# A minibinder for 4-hydroxybenzoyl-CoA thioesterase

The target was 4-hydroxybenzoyl-CoA thioesterase from Piscirickettsiaceae.

Target sequence: MPHPTQPPNSLPRNAFFSQPHQVKRDELDFLGHVNNKQYLTWMETLAWAHANAVGINEATQNACNRILIVHEHTMRFHKECLPNNSLILKTWLGQQLGACRRQRHFAFVRTRDDQTVFTATTVYVCIDRLTHRPKPIPNEFIQPYQATGP

Starting binder: SPFKNLNPLQQELYDAVEDLYEDAVKTLKEKGYKKEKELKKVLKAFENDVEFVFEYIVETNGLSDKEIEEGKKDVKEFKDYFIKEIKKKFKELN

This is the structural model for those sequences.
């Protein structure tokens, strides 16, 4: 099973992030179910919110001349989300796959019954912003997630 | 560098492999690896990284079959050179 539902116990505090999310009417299809493409939007928004929370932003990317781009998303839809569902959107850093690739995991939990409705894994590739050539992930993109505080 | 007069693709491949070499050496230093088994793991990871980066460049640059064939030979040559360099650095650190 490629998609963990929970982070490992040893995960640094900054490598995990979560936000509540109330399912909105405009996120539904005409059948009243959450449109499957909406989960991708939540993943992307959550991943950026996490990066910003640990101090990784556009200035960091400019200083390093590096970006992490999506190479692969693998998504599993376990249960339907309905109107008025409240979710906890969880994400955490996964395994670095060699020098240039890193995983990020997602688990979205419906709060009324604590059921995991969605899981996913994203694989990012680090590239040079100018040449678009793969390059090792710089410490500036790693260390903020490993920090344990002052 | 023992590689002279590289054409633009060869230079791109060489630079990509060199970046991976620098990261492998950084790993050796930061982790304080001293055992042959640990070096073997670093070398395997380096080889896997070289393979991934070459495949990524092939796909994203739309290399022709001829460019792929020649690039495989070049990358192998660069990889073999840098494997020796990683082993040298490991020995220097120990």
């Amino acid at each position: 099973m490629p998609h963990p539902t929970q982070p490992p116990n040893s995960l640094p505090r900054n490598a995990f992030f979560s936000q509540p999310h109330q399912v909105k009417r405009d996120e539904l299809d005409f059948l009243g179910h959450v449109n499957n493409k909406q989960y991708l939007t939540w993943m992307e928004t959550l991943a950026w919110a996490h990066a910003n929370a640990v101090g990784i932003n556009e200035a960091t990317q400019n200083a390093c001349n590096r970006i992490l781009i999506v190479h692969e998303h693998t998504m599993r839809f376990h249960k339907e989300c309905l109107p008025n569902n409240s979710l906890i959107l969880k994400t955490w850093l996964g395994q670095q796959l060699g020098a240039c690739r890193r995983q990020r995991h997602f688990a979205f939990v419906r709060t009324r019954d604590d059921q995991t409705v969605f899981t996913a894994t994203t694989v990012y590739v680090c590239i040079d912003r100018l040449t678009h050539r793969p390059k090792p992930i710089p410490n500036e993109f790693i260390q903020p997630y490993q920090a344990t505080g002052p | 560098s023992p590689f002279k007069n590289l054409n633009p693709l060869q230079q791109e491949l060489y630079d990509a492999v060199e970046d991976l070499y620098e990261d492998a050496v950084k790993t050796l230093k930061e982790k304080g690896y001293k055992k042959e088994k640990e070096l073997k793991k670093v070398l395997k990871a380096f080889e896997n990284d070289v393979e991934f980066v070459f495949e990524y460049i092939v796909e994203t640059n739309g290399l022709s079959d001829k460019e792929i064939e020649e690039g495989k030979k070049d990358v192998k040559e660069f990889k073999d050179y840098f494997i020796k360099e990683i082993k040298k650095k490991f020995k220097e650190l120990n």

Every structure and outcome here was a computed prediction, not a laboratory measurement.

## The two binder helices

Step 1 combined Leu20→Val in helix 1 with Tyr56→Ser in helix 2. Once these edits were introduced, the predicted interaction weakened sharply. Position 20 only grazed target Ala99 and Cys100 either way. Tyr56, however, had lain against target His71, Val125, Ile127 and Pro134, and serine reached only the proline, probably leaving a largely hydrophobic patch uncovered. The starting binder remained the working design.

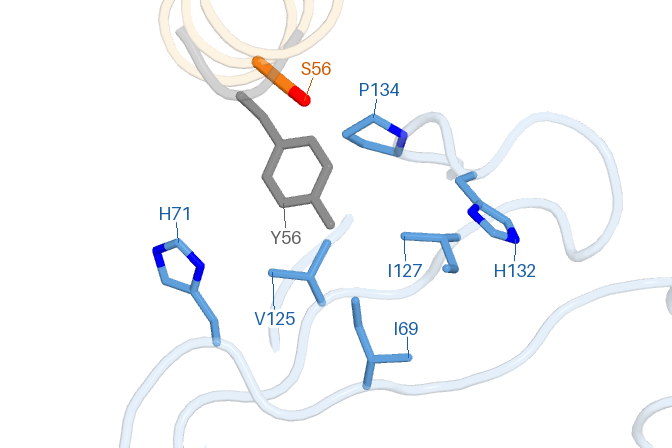
Tyr56→Ser near target His71, Val125, Ile127 and Pro134, with the old side chain gray, the new one orange and target residues blue. Only one of the repeated predictions is pictured each time, with dashes for its possible hydrogen bonds; only those that persist from model to model count as bonds in the text.

Step 2 made Leu20→Val alone. This variant was predicted to bind about as favorably as the working design, and it was not kept. Valine stayed at the fringe, brushing target Ala99, Cys100 and Pro136. This pointed to Tyr56→Ser as the costly edit in step 1.

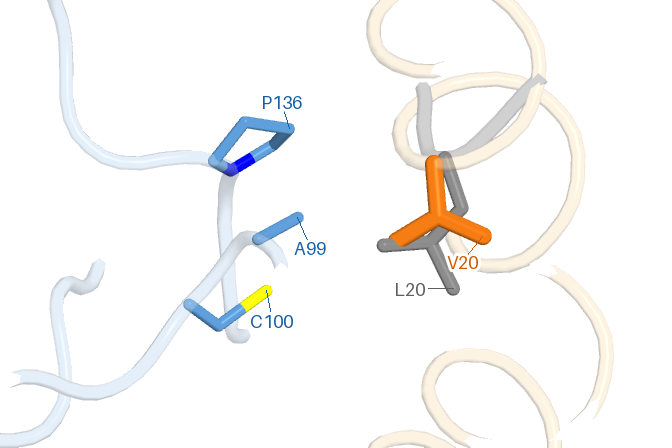
Leu20→Val beside target Ala99, Cys100 and Pro136.

Step 3 paired Leu20→Tyr with Asp23→Lys, both in helix 1, and appeared detrimental to predicted binding. Tyr20 settled against target Ala99 and Pro136 and hydrogen-bonded to the Pro134 backbone. But Lys23 kept only Pro136, losing the Ala99 contact aspartate had made, and binder Tyr56 slipped off target Ile127. New contacts at one position did not ensure a better interface.

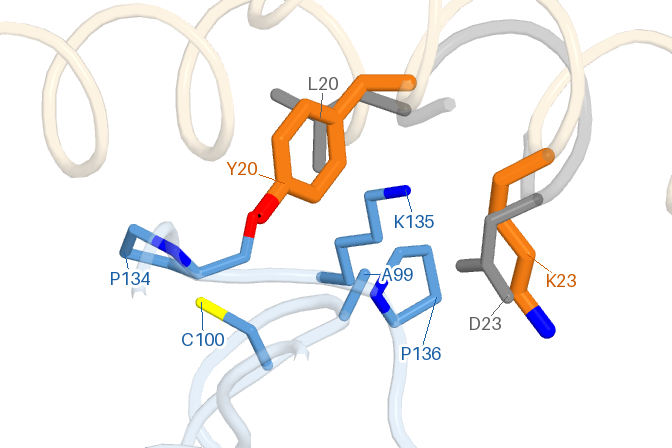
Leu20→Tyr and Asp23→Lys near target Ala99, Pro134 and Pro136.

In step 4, under Asp15→Lys and Lys26→Leu in helix 1, the modelled interaction was essentially unaffected. Lys15 still rested against target Arg133 but could not form aspartate's salt bridge, and Leu26 gave up the hydrogen bond to target Asn139. Neither polar link seemed essential, perhaps because water competes well for such groups. The edits were not kept.

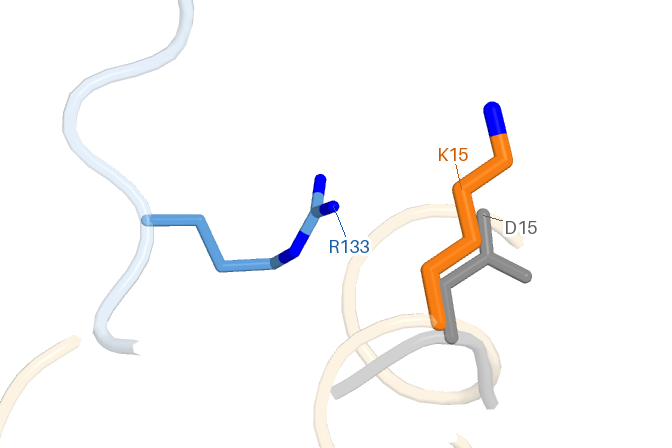
Asp15→Lys beside target Arg133.

In step 5, with Asp19→Glu in helix 1 and Phe52→Ser in helix 2, the binder's predicted hold was far weaker, and it could not be placed reliably on the target. Asp19 had paired with target Arg133 and touched Pro136, while Phe52 had covered target His71, Arg101 and Val125. Losing that aromatic ring was a plausible cause, though the edits were not separated.

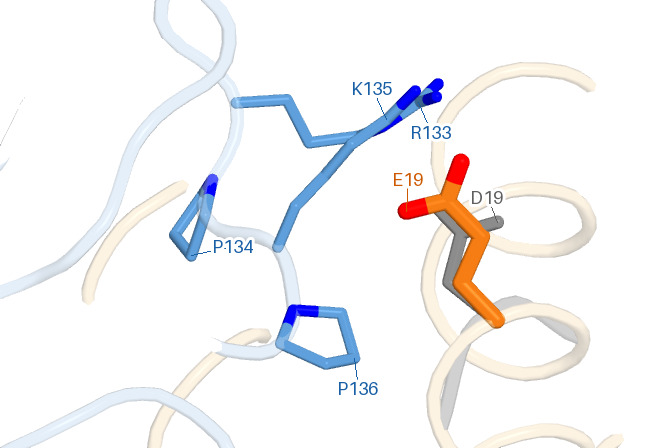
Asp19→Glu, overlaid on the earlier design's pose, near target Arg133, Lys135 and Pro136.

## Around target Ala99 and Pro136

Step 6 brought Asp23→Tyr in helix 1 and Glu55→Asn in helix 2. Once they were in place, the computed interaction strengthened, and this variant became the working design. Tyr23 met the same target residues as aspartate, Ala99 and Pro136, but a broad ring probably suited those nonpolar surfaces better than a carboxylate. Position 55 made no lasting contact in either form, although its edit also removed a negative charge and may have contributed.

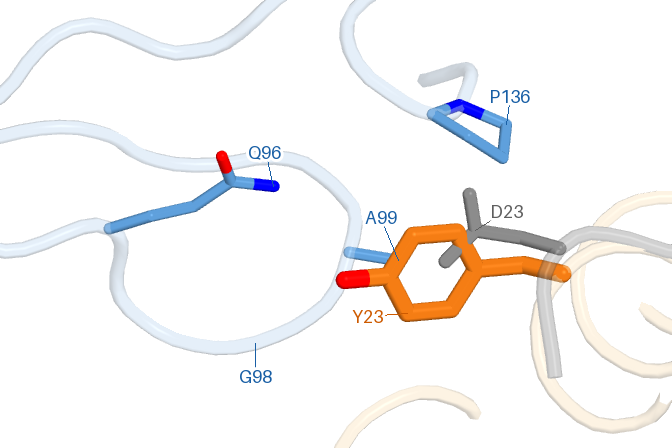
Asp23→Tyr near target Gln96, Gly98, Ala99 and Pro136.

Step 7 tried Tyr23→Gln with Ala45→Asp in helix 2. The variant was predicted to bind less favorably than the working design. Gln23 retained target Pro136 but lost Ala99, consistent with a benefit from the ring. Position 45 had no steady target partner, but aspartate favors a helix less than alanine does and could have shared the blame.

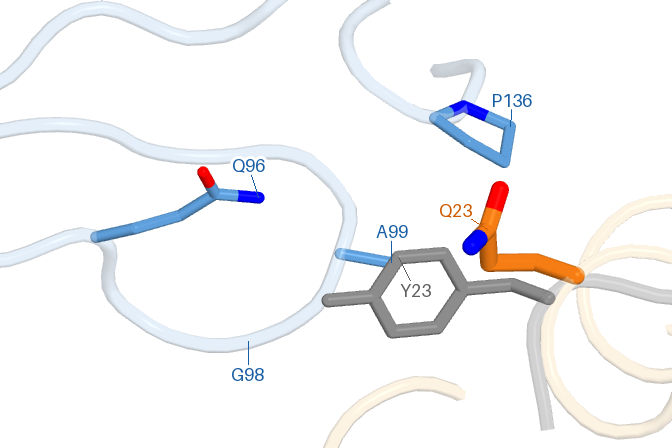
Tyr23→Gln beside target Ala99 and Pro136.

Step 8, Glu12→Lys with Asp19→Glu in helix 1, appeared harmful to predicted binding. Glu12 had leaned on target Arg133, whereas lysine scarcely reached it, as might be expected of like charges. In the working design, Asp19 now paired with target Lys135. The longer Glu19 preserved that salt bridge but lost contact with Pro136. Either edit could have been responsible.

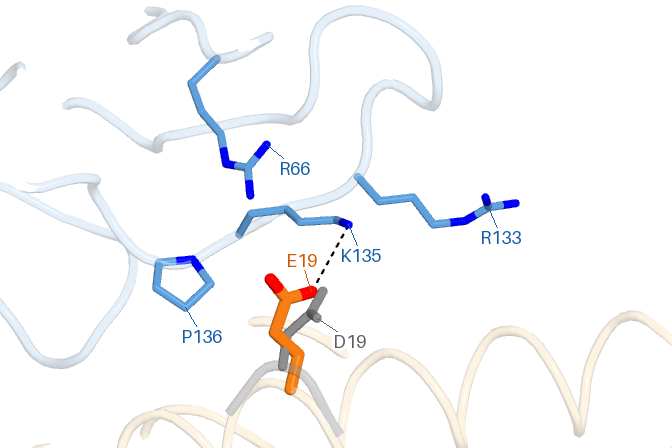
Asp19→Glu near target Arg133, Lys135 and Pro136.

## A binder loop and the surroundings of target Arg133

In step 9, under Asn5→Gly, the predicted interaction was practically unchanged. This binder loop position made no persistent target contact with either residue, so there was little to gain or lose. Asn5 stayed.

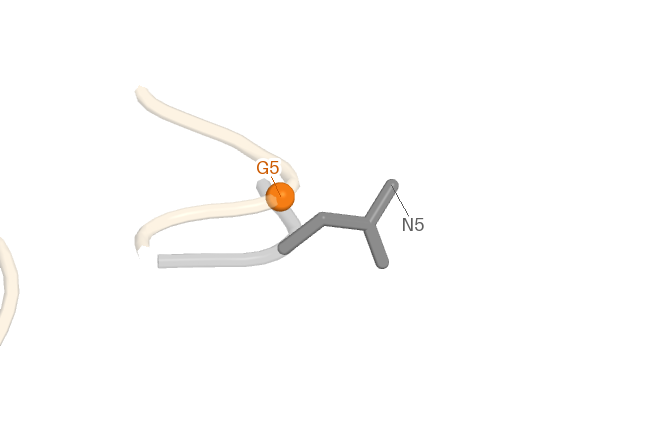
Asn5→Gly, with no target residue close enough to be drawn.

In step 10, with Thr60→Ser and Asn61→Asp in helix 2, the binder's modelled hold was stronger, and both edits were carried forward. Neither original residue had engaged the target steadily. Now Ser60 brushed target Arg133 and Asp61 formed a salt bridge with it, although binder Tyr56 lost target Ile127. The new charge pair was the likeliest explanation, but it was not tested alone.

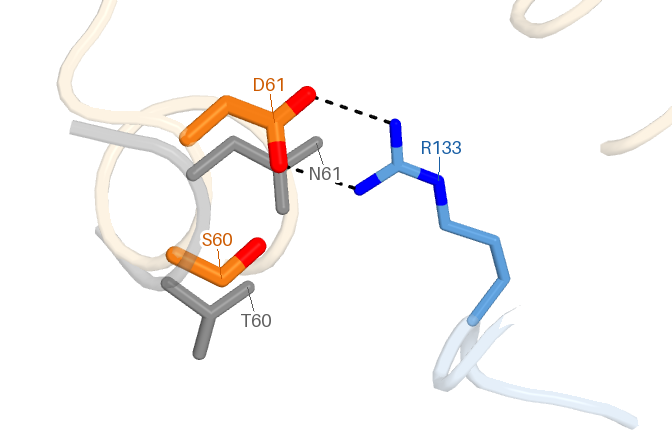
Thr60→Ser and Asn61→Asp beside target Arg133.

Step 11 combined Glu12→Val and Tyr23→Asn. Once they were introduced, the predicted interaction persisted at about the same strength, and the working design stood. Val12 lay against target Arg133 without the salt bridge glutamate had by then formed. Tyr23 had been hydrogen-bonding to target Gln96 and covering Gly98, Ala99 and Pro136, of which asparagine kept only Pro136. A gain at position 12 may have offset a loss at 23, or the ring may have mattered less than it seemed.

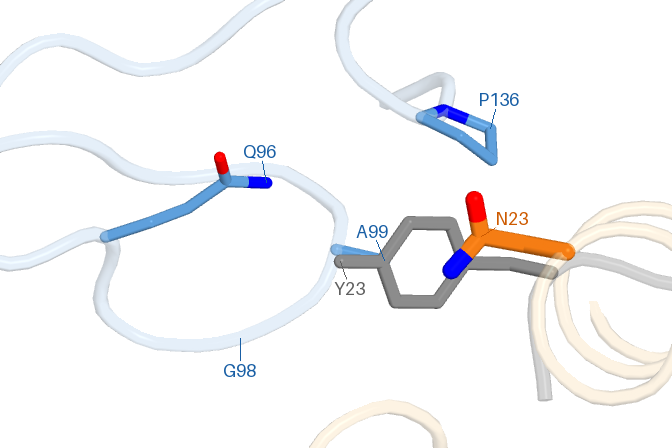
Tyr23→Asn near target Gln96, Gly98, Ala99 and Pro136.

Step 12 made Asp49→Tyr and Ile57→Glu in helix 2. This variant was computed to bind far less favorably, with no dependable binding arrangement. Asp49 had nestled against target Gly98 and Ala99 and hydrogen-bonded to the Ala99 backbone, while Ile57 had rested on target Arg133. Tyrosine may have been too bulky for the first site, or glutamate a poor substitute for nonpolar contact at the second.

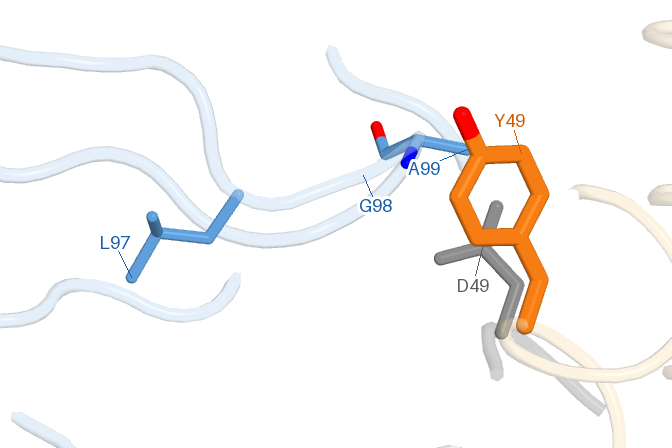
Asp49→Tyr beside target Leu97, Gly98 and Ala99.

Step 13, Glu12→Ile alone, appeared beneficial to predicted binding and joined the working design. Isoleucine gave up the salt bridge to target Arg133 but stayed against it, and binder Tyr56 regained target Ile127. Arginine has a hydrocarbon stem as well as a charged tip. With binder Asp61 already supplying a countercharge, nonpolar contact may have been more useful here than another acid.

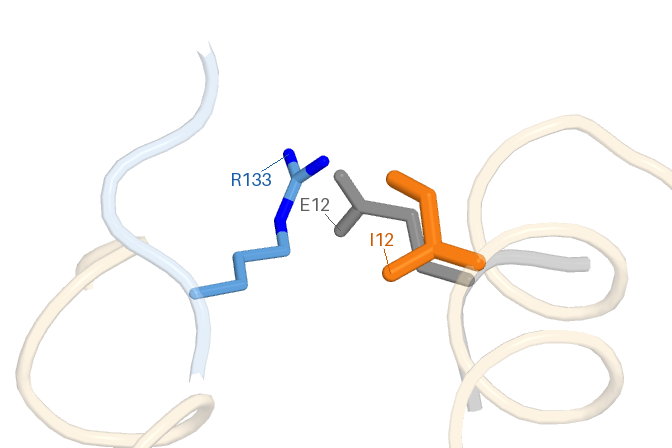
Glu12→Ile beside target Arg133.

## Helix 2 against the target's loops and strands

In step 14, under Asp49→Val, the predicted interaction was strongly disfavored, and the binder's placement became uncertain. Valine's side chain could not reproduce aspartate's hydrogen bond to the target Ala99 backbone, and its branched shape may have fitted poorly against Gly98. This single edit showed how sensitive position 49 was.

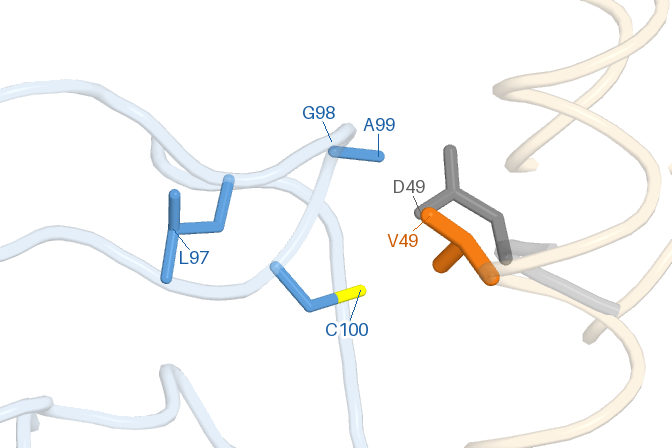
Asp49→Val, overlaid on the earlier design's pose, near target Gly98, Ala99 and Cys100.

In step 15, with Asp49→Ser, the binder's computed hold was weaker. Serine kept the hydrogen bond to the target Ala99 backbone but no longer fitted snugly against Gly98 and Ala99. The loss was milder than with valine, suggesting that the bond mattered but that aspartate's size or charge did too.

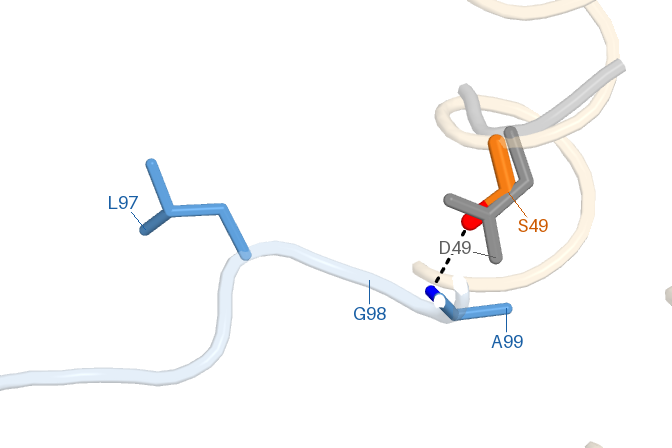
Asp49→Ser beside target Gly98 and Ala99.

Step 16 paired Asp49→Asn with Val53→Met in helix 2. Once both were made, the modelled interaction weakened greatly. Asn49 preserved aspartate's contacts and Met53 still met target Pro134, so those contacts did not explain the result. Elsewhere, binder Asp19, Tyr23 and Phe52 lost target Pro136, Gly98 and His71, respectively. The longer methionine may have nudged the helices out of place, or the missing charge at 49 may have mattered.

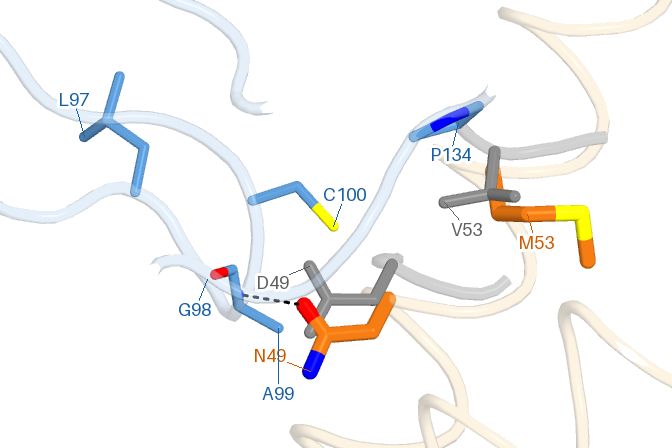
Asp49→Asn and Val53→Met near target Gly98, Ala99 and Pro134.

Step 17 made Tyr56→Phe. The variant was predicted to bind about as favorably as the working design, and it was not adopted. Phenylalanine covered target Val125, Ile127 and Pro134 just as tyrosine had. Together with the serine result, this suggested that the ring did the work and the hydroxyl was dispensable.

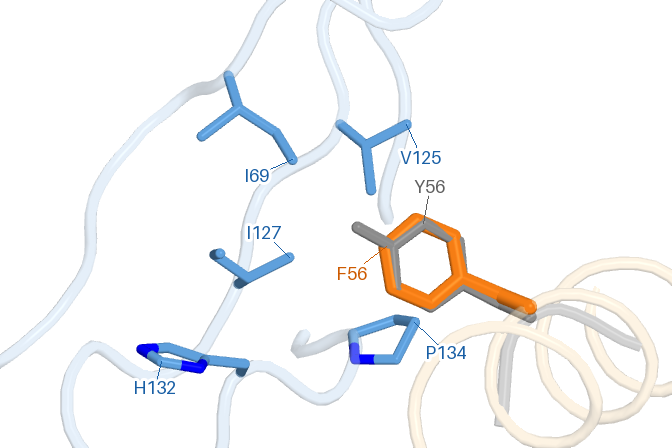
Tyr56→Phe against target Val125, Ile127 and Pro134.

## The whole interface

The best design was the one from step 13, carrying Glu12→Ile, Asp23→Tyr, Glu55→Asn, Thr60→Ser and Asn61→Asp. It was predicted to bind far better than the starting binder, with a confidently modelled interface.

Final binder: SPFKNLNPLQQILYDAVEDLYEYAVKTLKEKGYKKEKELKKVLKAFENDVEFVFNYIVESDGLSDKEIEEGKKDVKEFKDYFIKEIKKKFKELN

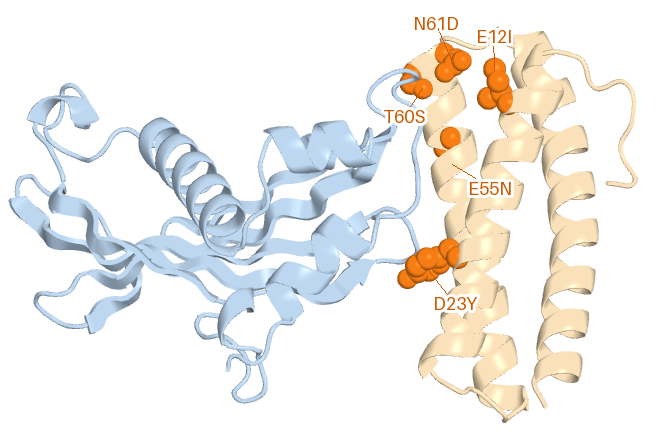
The final complex, with the target pale blue, the binder pale orange and side chains that differ from the start shown as orange spheres.

On binder helix 2, the predictions favored an aromatic ring at 56, either tyrosine or phenylalanine, over target Val125, Ile127 and Pro134. They also favored aspartate at 49, fitted against target Gly98 and Ala99 and bonded to the backbone. Phe52 over target His71, Arg101 and Val125, and the compact Val53 on Pro134, looked worth keeping, though each was changed only alongside another edit.

Around target Arg133, the predictions favored mixed chemistry from the binder: nonpolar Ile12 and Ile57, with an acid at 61. On helix 1, they leaned toward Asp19 by target Lys135 and, less conclusively, tyrosine at 23 across the target's Gly98, Ala99 and Pro136. Binder positions 5, 15 and 26 seemed tolerant, as did 20 toward valine.

The predictions argued most clearly against replacing binder Asp49 or shrinking the ring at 56 to serine. From paired edits alone, they also cautioned against serine at 52, methionine at 53, glutamate at 19 or 57, and lysine at 12 or 23.